Editing a minibinder against a DUF3562 domain-containing protein

The starting design was an 87-residue helical minibinder that lay with its first two helices against the target, a DUF3562 domain-containing protein from Leifsonia. No assay was run: every structure and every effect on binding was predicted by a model.

Target sequence: MVAPPGEKADEEVAIGHAVDRLAERFPAVPRDRIIDLVHQRHLEYTGAPVRDFIPVLIEHDVKRELLADVEPQA

Starting binder sequence: SSPPFTKKEAPKEIQRNMRMVDKIADENHDLEHYADKFFEYMKKEDTEGIAELVAEVESSGDSPSAREIAKLIKLAAELLKELLKQQ

Structure prediction before any mutation:
């Protein structure tokens, strides 16, 4: 019986869902890599005053990075 | 009439709208820059920027996807304004 604390737990759950959606969108990208990118972007929001949208913002940021990094030509 | 949204429901509905905007942009490359602008304005909580963006999208054409993305952005902006008033 573990009760996750406050808003950080809710935020982490939403981030997990964002990882799931990114993995579905980019099946050729290893899930561990997606997790790393998501965590790196999450750190960039550490001091953000409004946190309600951070998981969605992270998902967008990582999507844009994956699209730019791969440059899908083939 | 507009659907009622409580203070507890507004952040979740905003998040849902943001995800739907992103999905439409994935399916419609000509709308991708609007989605990118929307996300930047949401990050900054720039409700005036979002209002300008809605007008820009509405003026860009009359496609079903453009109308849908404008509706989603507009609703998210209205909900964000209400959320910020209650802060």
């Amino acid at each position: 019986m573990v009760a996750p604390p406050g808003e950080k737990a809710d935020e982490e759950v939403a981030i997990g869902h964002a990882v799931d959606r990114l993995a579905e969108r980019f099946p050729a990208v290893p899930r561990d890599r997606i997790i790393d990118l998501v965590h790196q972007r999450h750190l960039e929001y550490t001091g953000a005053p409004v946190r309600d949208f951070i998981p969605v913002l992270i998902e967008h940021d990582v999507k844009r990075e994956l699209l730019a990094d791969v440059e899908p030509q083939a | 009439s507009s659907p009622p949204f409580t203070k507890k429901e507004a952040p979740k509905e905003i998040q849902r709208n943001m995800r739907m905007v992103d999905k439409i942009a994935d399916e419609n490359h000509d709308l991708e820059h609007y989605a990118d602008k929307f996300f930047e304005y949401m990050k900054k909580e720039d409700t005036e920027g979002i209002a300008e963006l809605v007008a820009e999208v509405e003026s860009s054409g009359d496609s079903p996807s453009a109308r849908e993305i404008a509706k989603l952005i507009k609703l998210a902006a209205e909900l964000l304004k209400e959320l910020l008033k209650q802060q």

The binder's Ile14, Met18, Phe39, Met42 and Leu80 covered a patch formed by the target's Phe53, Val56 and Leu57. Beside them, the binder's acidic Asp22, Asp26, Glu32 and Asp36 met the target's Arg25, His60, Lys63 and Arg64. Each variant was compared with the template, the best design up to that point. All edits refer to binder positions.

The R19W+D22K variant was predicted to bind far less well than the template. In the first helix, Arg19 had touched the target's Val56, while Asp22 had hydrogen-bonded to its His60 and formed a salt bridge with its Lys63. The variant could not be placed reliably. Setting one lysine against another may have been costly, although the bulky tryptophan could also have contributed.

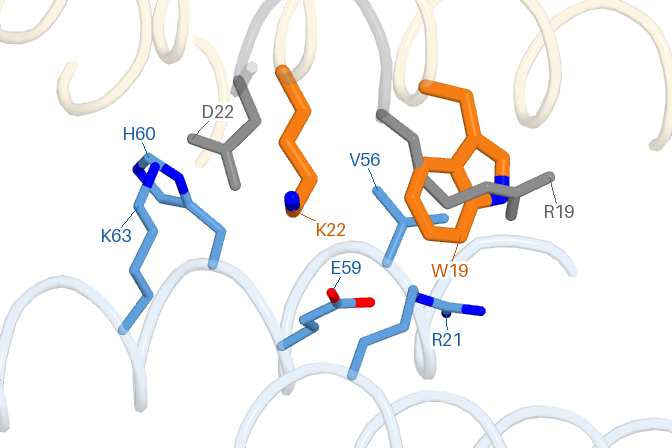
R19W+D22K near the target's Arg21, Val56, His60 and Lys63, with old side chains in gray, new ones in orange and target residues in blue. Each close-up shows one of several predicted models, with close polar atoms joined by dashes; some don't hold up in repeat predictions, and the text doesn't count them.

Binding was modelled for P11T+D26G, which neither helped nor hurt. In the first helix, Thr11 kept proline's contact with the target's Asp52 and added a hydrogen bond, while Gly26 gave up salt bridges to the target's Arg25 and Lys63. Either the effects cancelled or both were small.

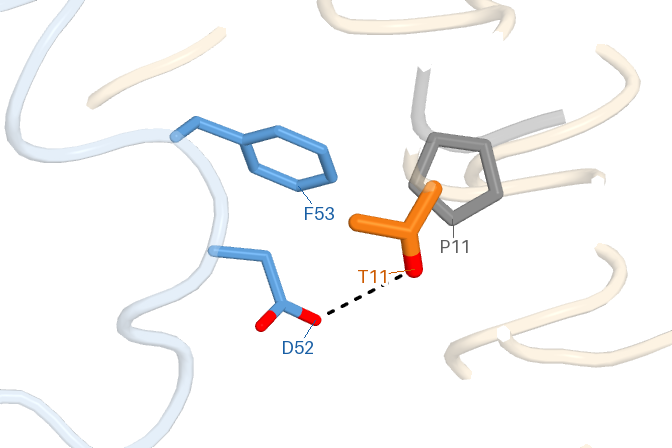
P11T beside the target's Asp52 and Phe53.

M18L+K43H seemed to leave predicted affinity intact. Leu18, in the first helix, still met the target's Phe53 and Val56 but no longer reached Leu57. His43, in the second, kept lysine's contact with the target's Tyr45 and added a hydrogen bond to it.

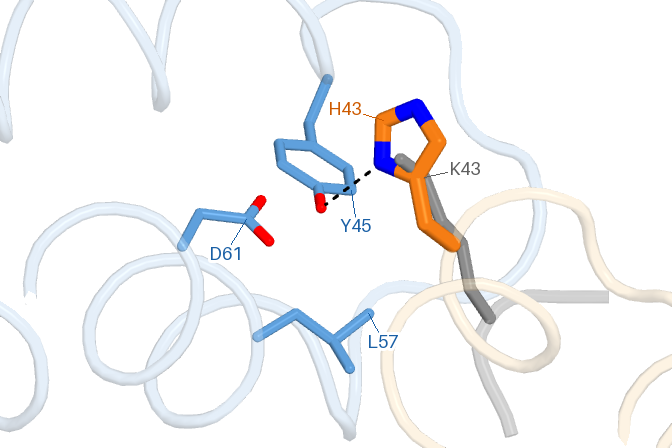
K43H with the target's Tyr45, Leu57 and Asp61.

The computed change in binding for P11I+R19Y was an increase. Ile11 lay against the target's Asp52, as proline had. Tyr19 retained the contact with the target's Val56 and hydrogen-bonded to its Arg21, where Arg19 had brought two positive charges together. Relief of that repulsion is a plausible cause, though neither edit was tried alone. This variant became the template.

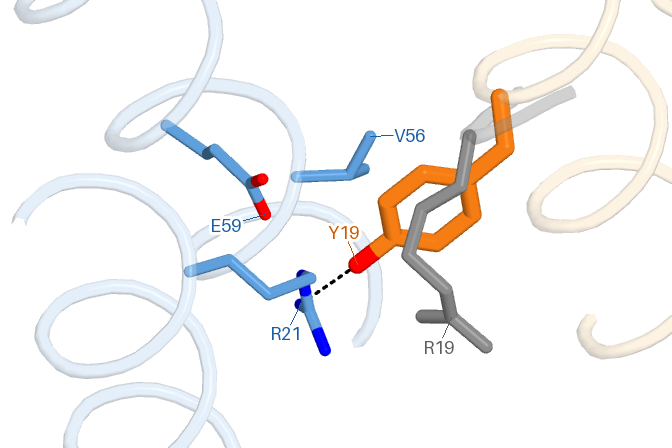
R19Y with the target's Arg21, Val56 and Glu59.

The F39Y+E45R variant underperformed the template in predicted binding. Tyr39, in the second helix, touched the target's Val56, Leu57 and His60 just as phenylalanine had, but brought a hydroxyl to a largely nonpolar site. In the following loop, Arg45 touched the target's Val50 but lost glutamate's hydrogen bond to that residue's backbone and its contact with Pro49. Either edit could have been responsible.

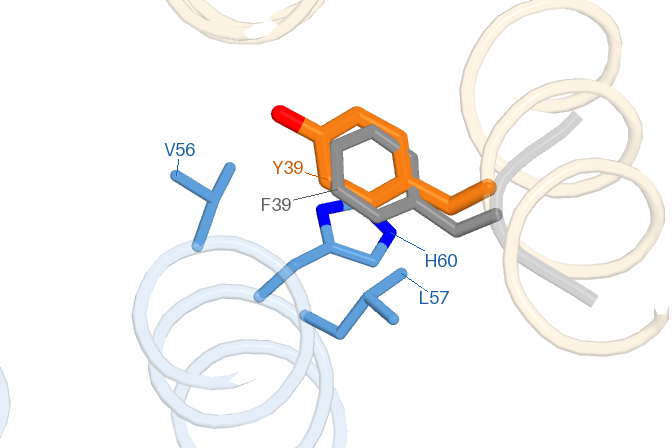
F39Y against the target's Val56, Leu57 and His60.

Binding was modelled for I11L+M18H, which hurt it severely. No dependable complex emerged. Ile11 had touched only the target's Asp52, whereas Met18 had spanned its Phe53, Val56 and Leu57, so a polar ring on that hydrophobic patch is the likelier cause.

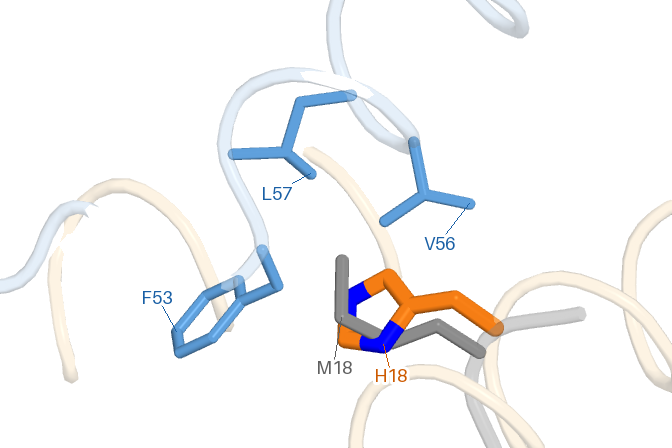
M18H among the target's Phe53, Val56 and Leu57.

D22E+F39Q seemed to diminish predicted affinity. Glu22 preserved aspartate's bonds to the target's His60 and Lys63, but Gln39 reached only its Leu57 and His60, losing Val56. Exchanging an aromatic ring for a polar amide probably left the patch less well covered.

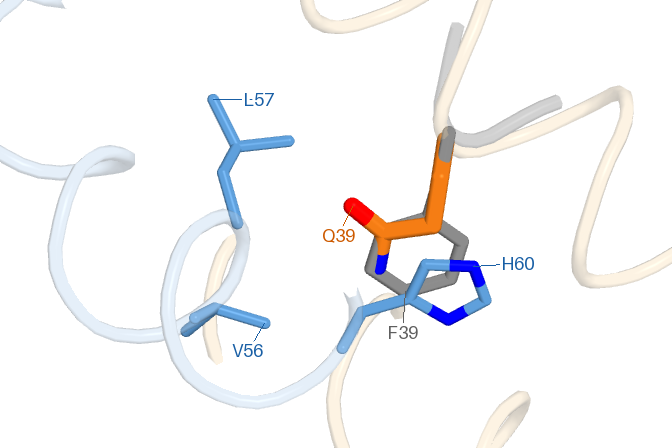
F39Q against the target's Val56, Leu57 and His60.

The computed change in binding for I14T+E32N was negligible. The smaller Thr14, in the first helix, still rested on the target's Phe53. Asn32, in the second, only grazed the target's Arg64, as Glu32 did in this template, so there was apparently little to lose.

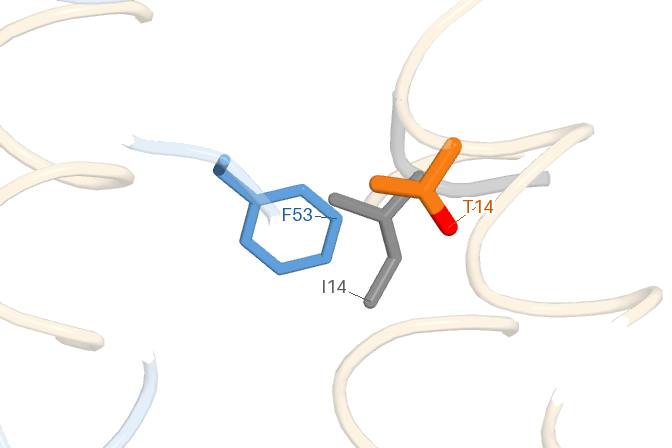
I14T beside the target's Phe53.

The Q15N+E45D variant paralleled the template in predicted binding. Both side chains became one carbon shorter. Asn15, in the first helix, kept the hydrogen bond to the backbone of the target's Asp52 but lost contact with Phe53. Asp45 merely brushed the target's Val50, suggesting that glutamate's hydrogen bond there was dispensable.

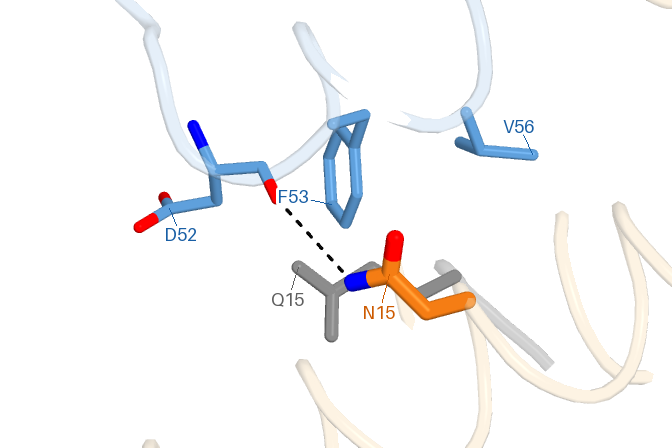
Q15N with the target's Asp52, Phe53 and Val56.

Binding was modelled for Y19F+K43R, which made little difference. Phe19 lay against the target's Arg21 and Val56 without tyrosine's hydrogen bond, and Arg43 added the target's Leu57 to lysine's contact with Tyr45. The ring at position 19 may therefore have mattered more than its hydroxyl.

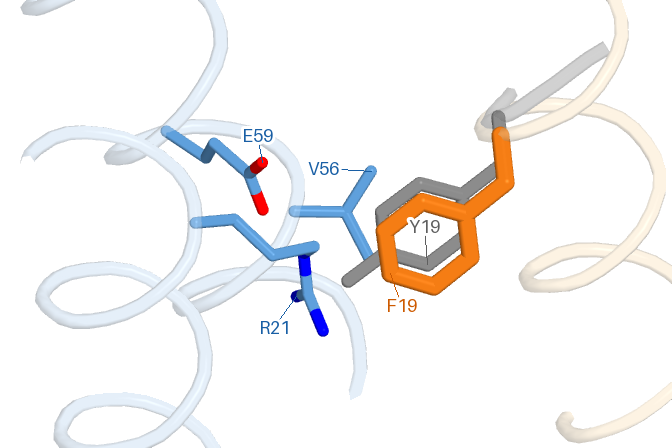
Y19F with the target's Arg21, Val56 and Glu59.

Q15F+F39K seemed to diminish predicted affinity sharply, and the variant found no reliable position on the target. Phe15 could not make glutamine's hydrogen bond to the target's Asp52, and Lys39 put a charge where a ring had covered its Val56 and Leu57. Both changes could have been damaging.

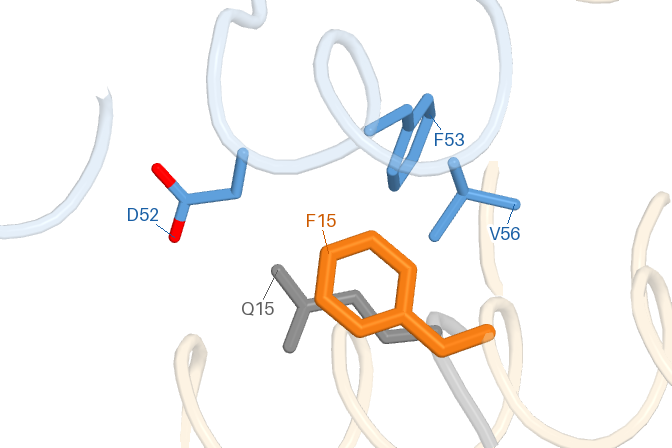
Q15F with the target's Asp52, Phe53 and Val56.

The computed change in binding for I11M+E45H was a decrease. Met11 still touched the target's Asp52, while His45 touched its Val50 but lost the backbone hydrogen bond and the contact with Pro49. Because Asp45 had shed the same interactions without evident cost, these contacts do not explain the result well.

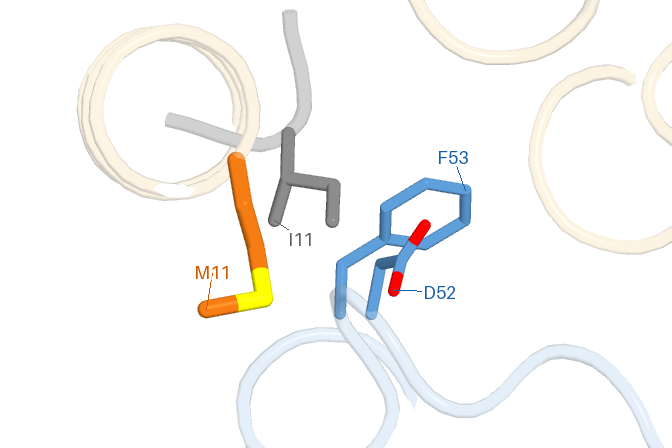
I11M beside the target's Asp52 and Phe53.

The D36H+E45A variant outperformed the template in predicted binding. His36, in the second helix, kept aspartate's hydrogen bond to the target's His60 and its contact with Arg64, with a hydrogen bond replacing the salt bridge. Ala45 retained only the contact with the target's Pro49. The ring may have fitted better, or the loop may have benefited from a small neutral residue. Both edits passed into the template.

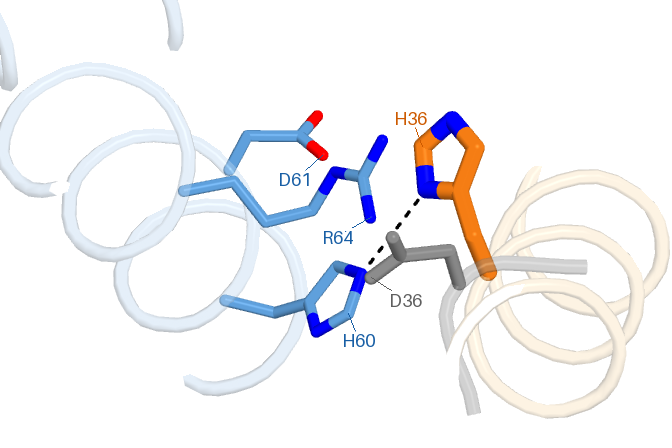
D36H with the target's His60, Asp61 and Arg64.

Binding was modelled for D26E+A45V, which neither helped nor hurt. Glu26 maintained the salt bridges to the target's Arg25 and Lys63, and Val45 reached its Val50 as well as Pro49. The extra contact brought no evident gain.

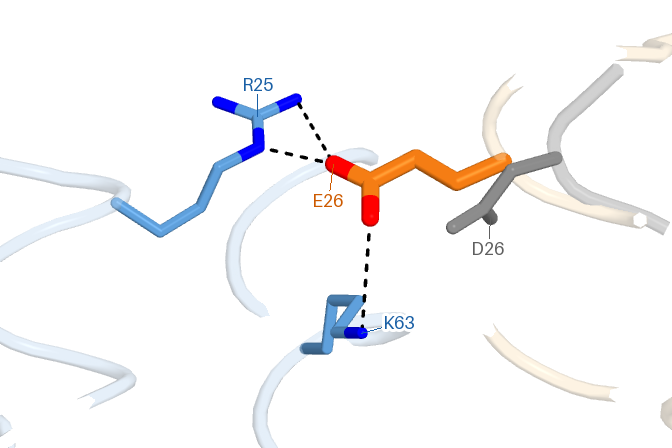
D26E with the target's Arg25 and Lys63.

F5M+K43G seemed to enhance predicted affinity. Position 5, in the N-terminal loop, made no lasting target contact with either side chain. Lys43 had lain against the target's Tyr45 and Leu57, whereas Gly43 only skimmed its Ala48, Pro49 and Leu57. The contacts do not explain the gain, though removing a long side chain may have eased crowding. This variant became the template.

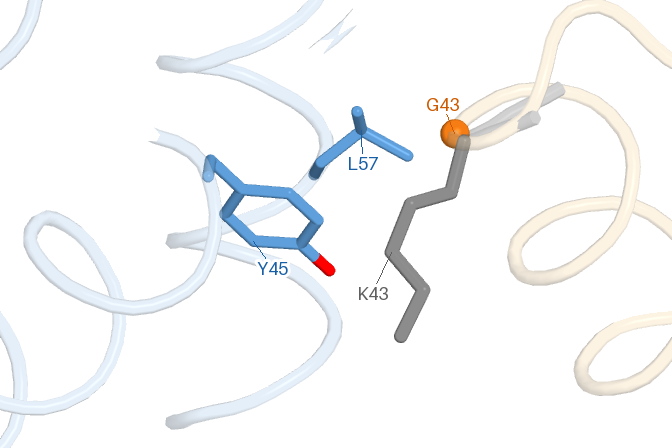
K43G near the target's Tyr45 and Leu57.

The computed change in binding for S2I+Q15R was negligible. Position 2, in the N-terminal loop, had no stable target contact before or after. Arg15 lost the backbone hydrogen bond and only brushed the target's Asp52 and Phe53, suggesting that this bond was not essential.

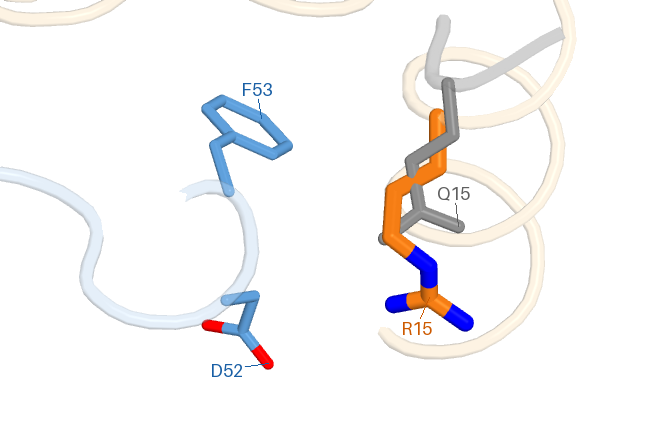
Q15R beside the target's Asp52 and Phe53.

The Q15E+L83M variant underperformed the template in predicted binding. Glu15 touched the target's Phe53 and Val56 but lost the hydrogen bond to Asp52. In the fourth helix, Met83 rested on the target's Phe53, which leucine had only grazed, while the binder's Leu80 lost its contact there. Since Arg15 had managed without the hydrogen bond, a negative charge near Asp52 is a more plausible cause, though L83M may share the blame.

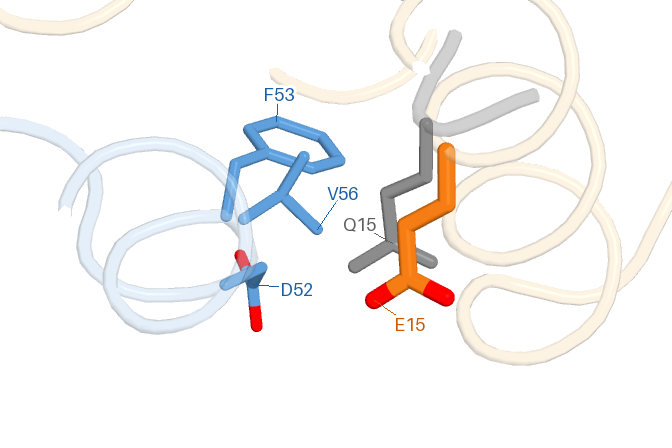
Q15E with the target's Asp52, Phe53 and Val56.

Binding was modelled for M18F+D22V, which hurt it greatly. The model gave no trustworthy arrangement. A rigid ring replaced the flexible methionine that had fitted across the target's Phe53, Val56 and Leu57, and valine could not reproduce aspartate's bonds to its His60 and Lys63. Either change might have sufficed.

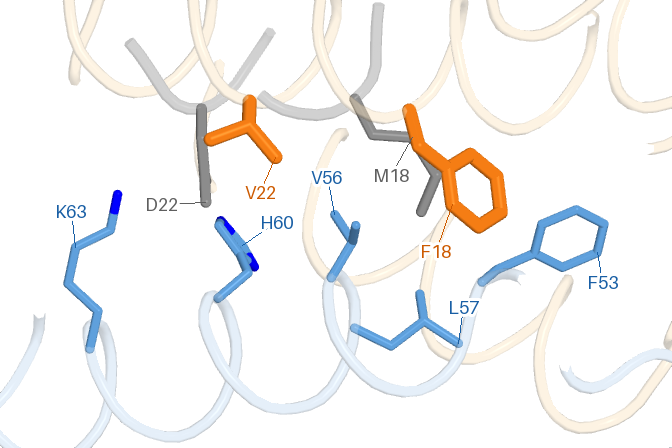
M18F+D22V with the target's Phe53, Val56, Leu57, His60 and Lys63.

The best design overall was thus the template carrying F5M+P11I+R19Y+D36H+K43G+E45A. It was predicted to bind far better than the starting design, and its interface was modelled with confidence.

Final binder sequence: SSPPMTKKEAIKEIQRNMYMVDKIADENHDLEHYAHKFFEYMGKADTEGIAELVAEVESSGDSPSAREIAKLIKLAAELLKELLKQQ

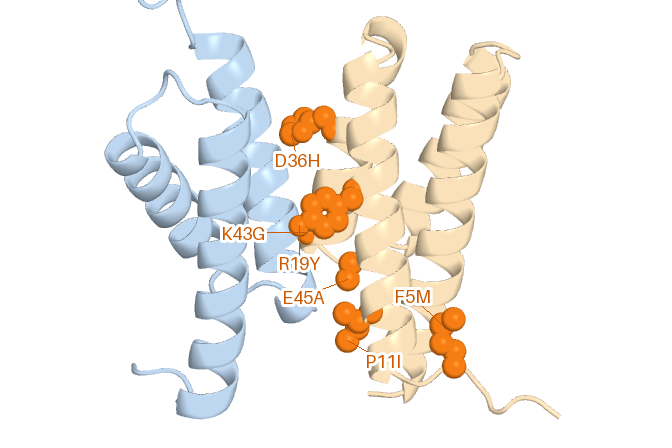
The final complex, with the target in pale blue, the binder in pale orange and side chains that differ from the start as orange spheres.

Because the edits came in pairs, preferences at single positions remain inferences. The predictions favor a hydrophobic center over the target's Phe53, Val56 and Leu57, with methionine or leucine at binder position 18 and phenylalanine at 39, supported by Ile14, Met42 and Leu80. Around it, they favor an acid at 22 for the target's His60 and Lys63, an uncharged aromatic at 19 for its Arg21, and histidine at 36 for its His60 and Arg64. Isoleucine at 11, glycine at 43 and a small residue at 45 also accompanied the best predicted binding, while positions 14, 26 and 32 appeared tolerant.

The predictions argue against histidine or phenylalanine at binder position 18, polar or charged groups at 39, loss of the acid at 22, glutamate or phenylalanine at 15, and arginine or histidine at 45.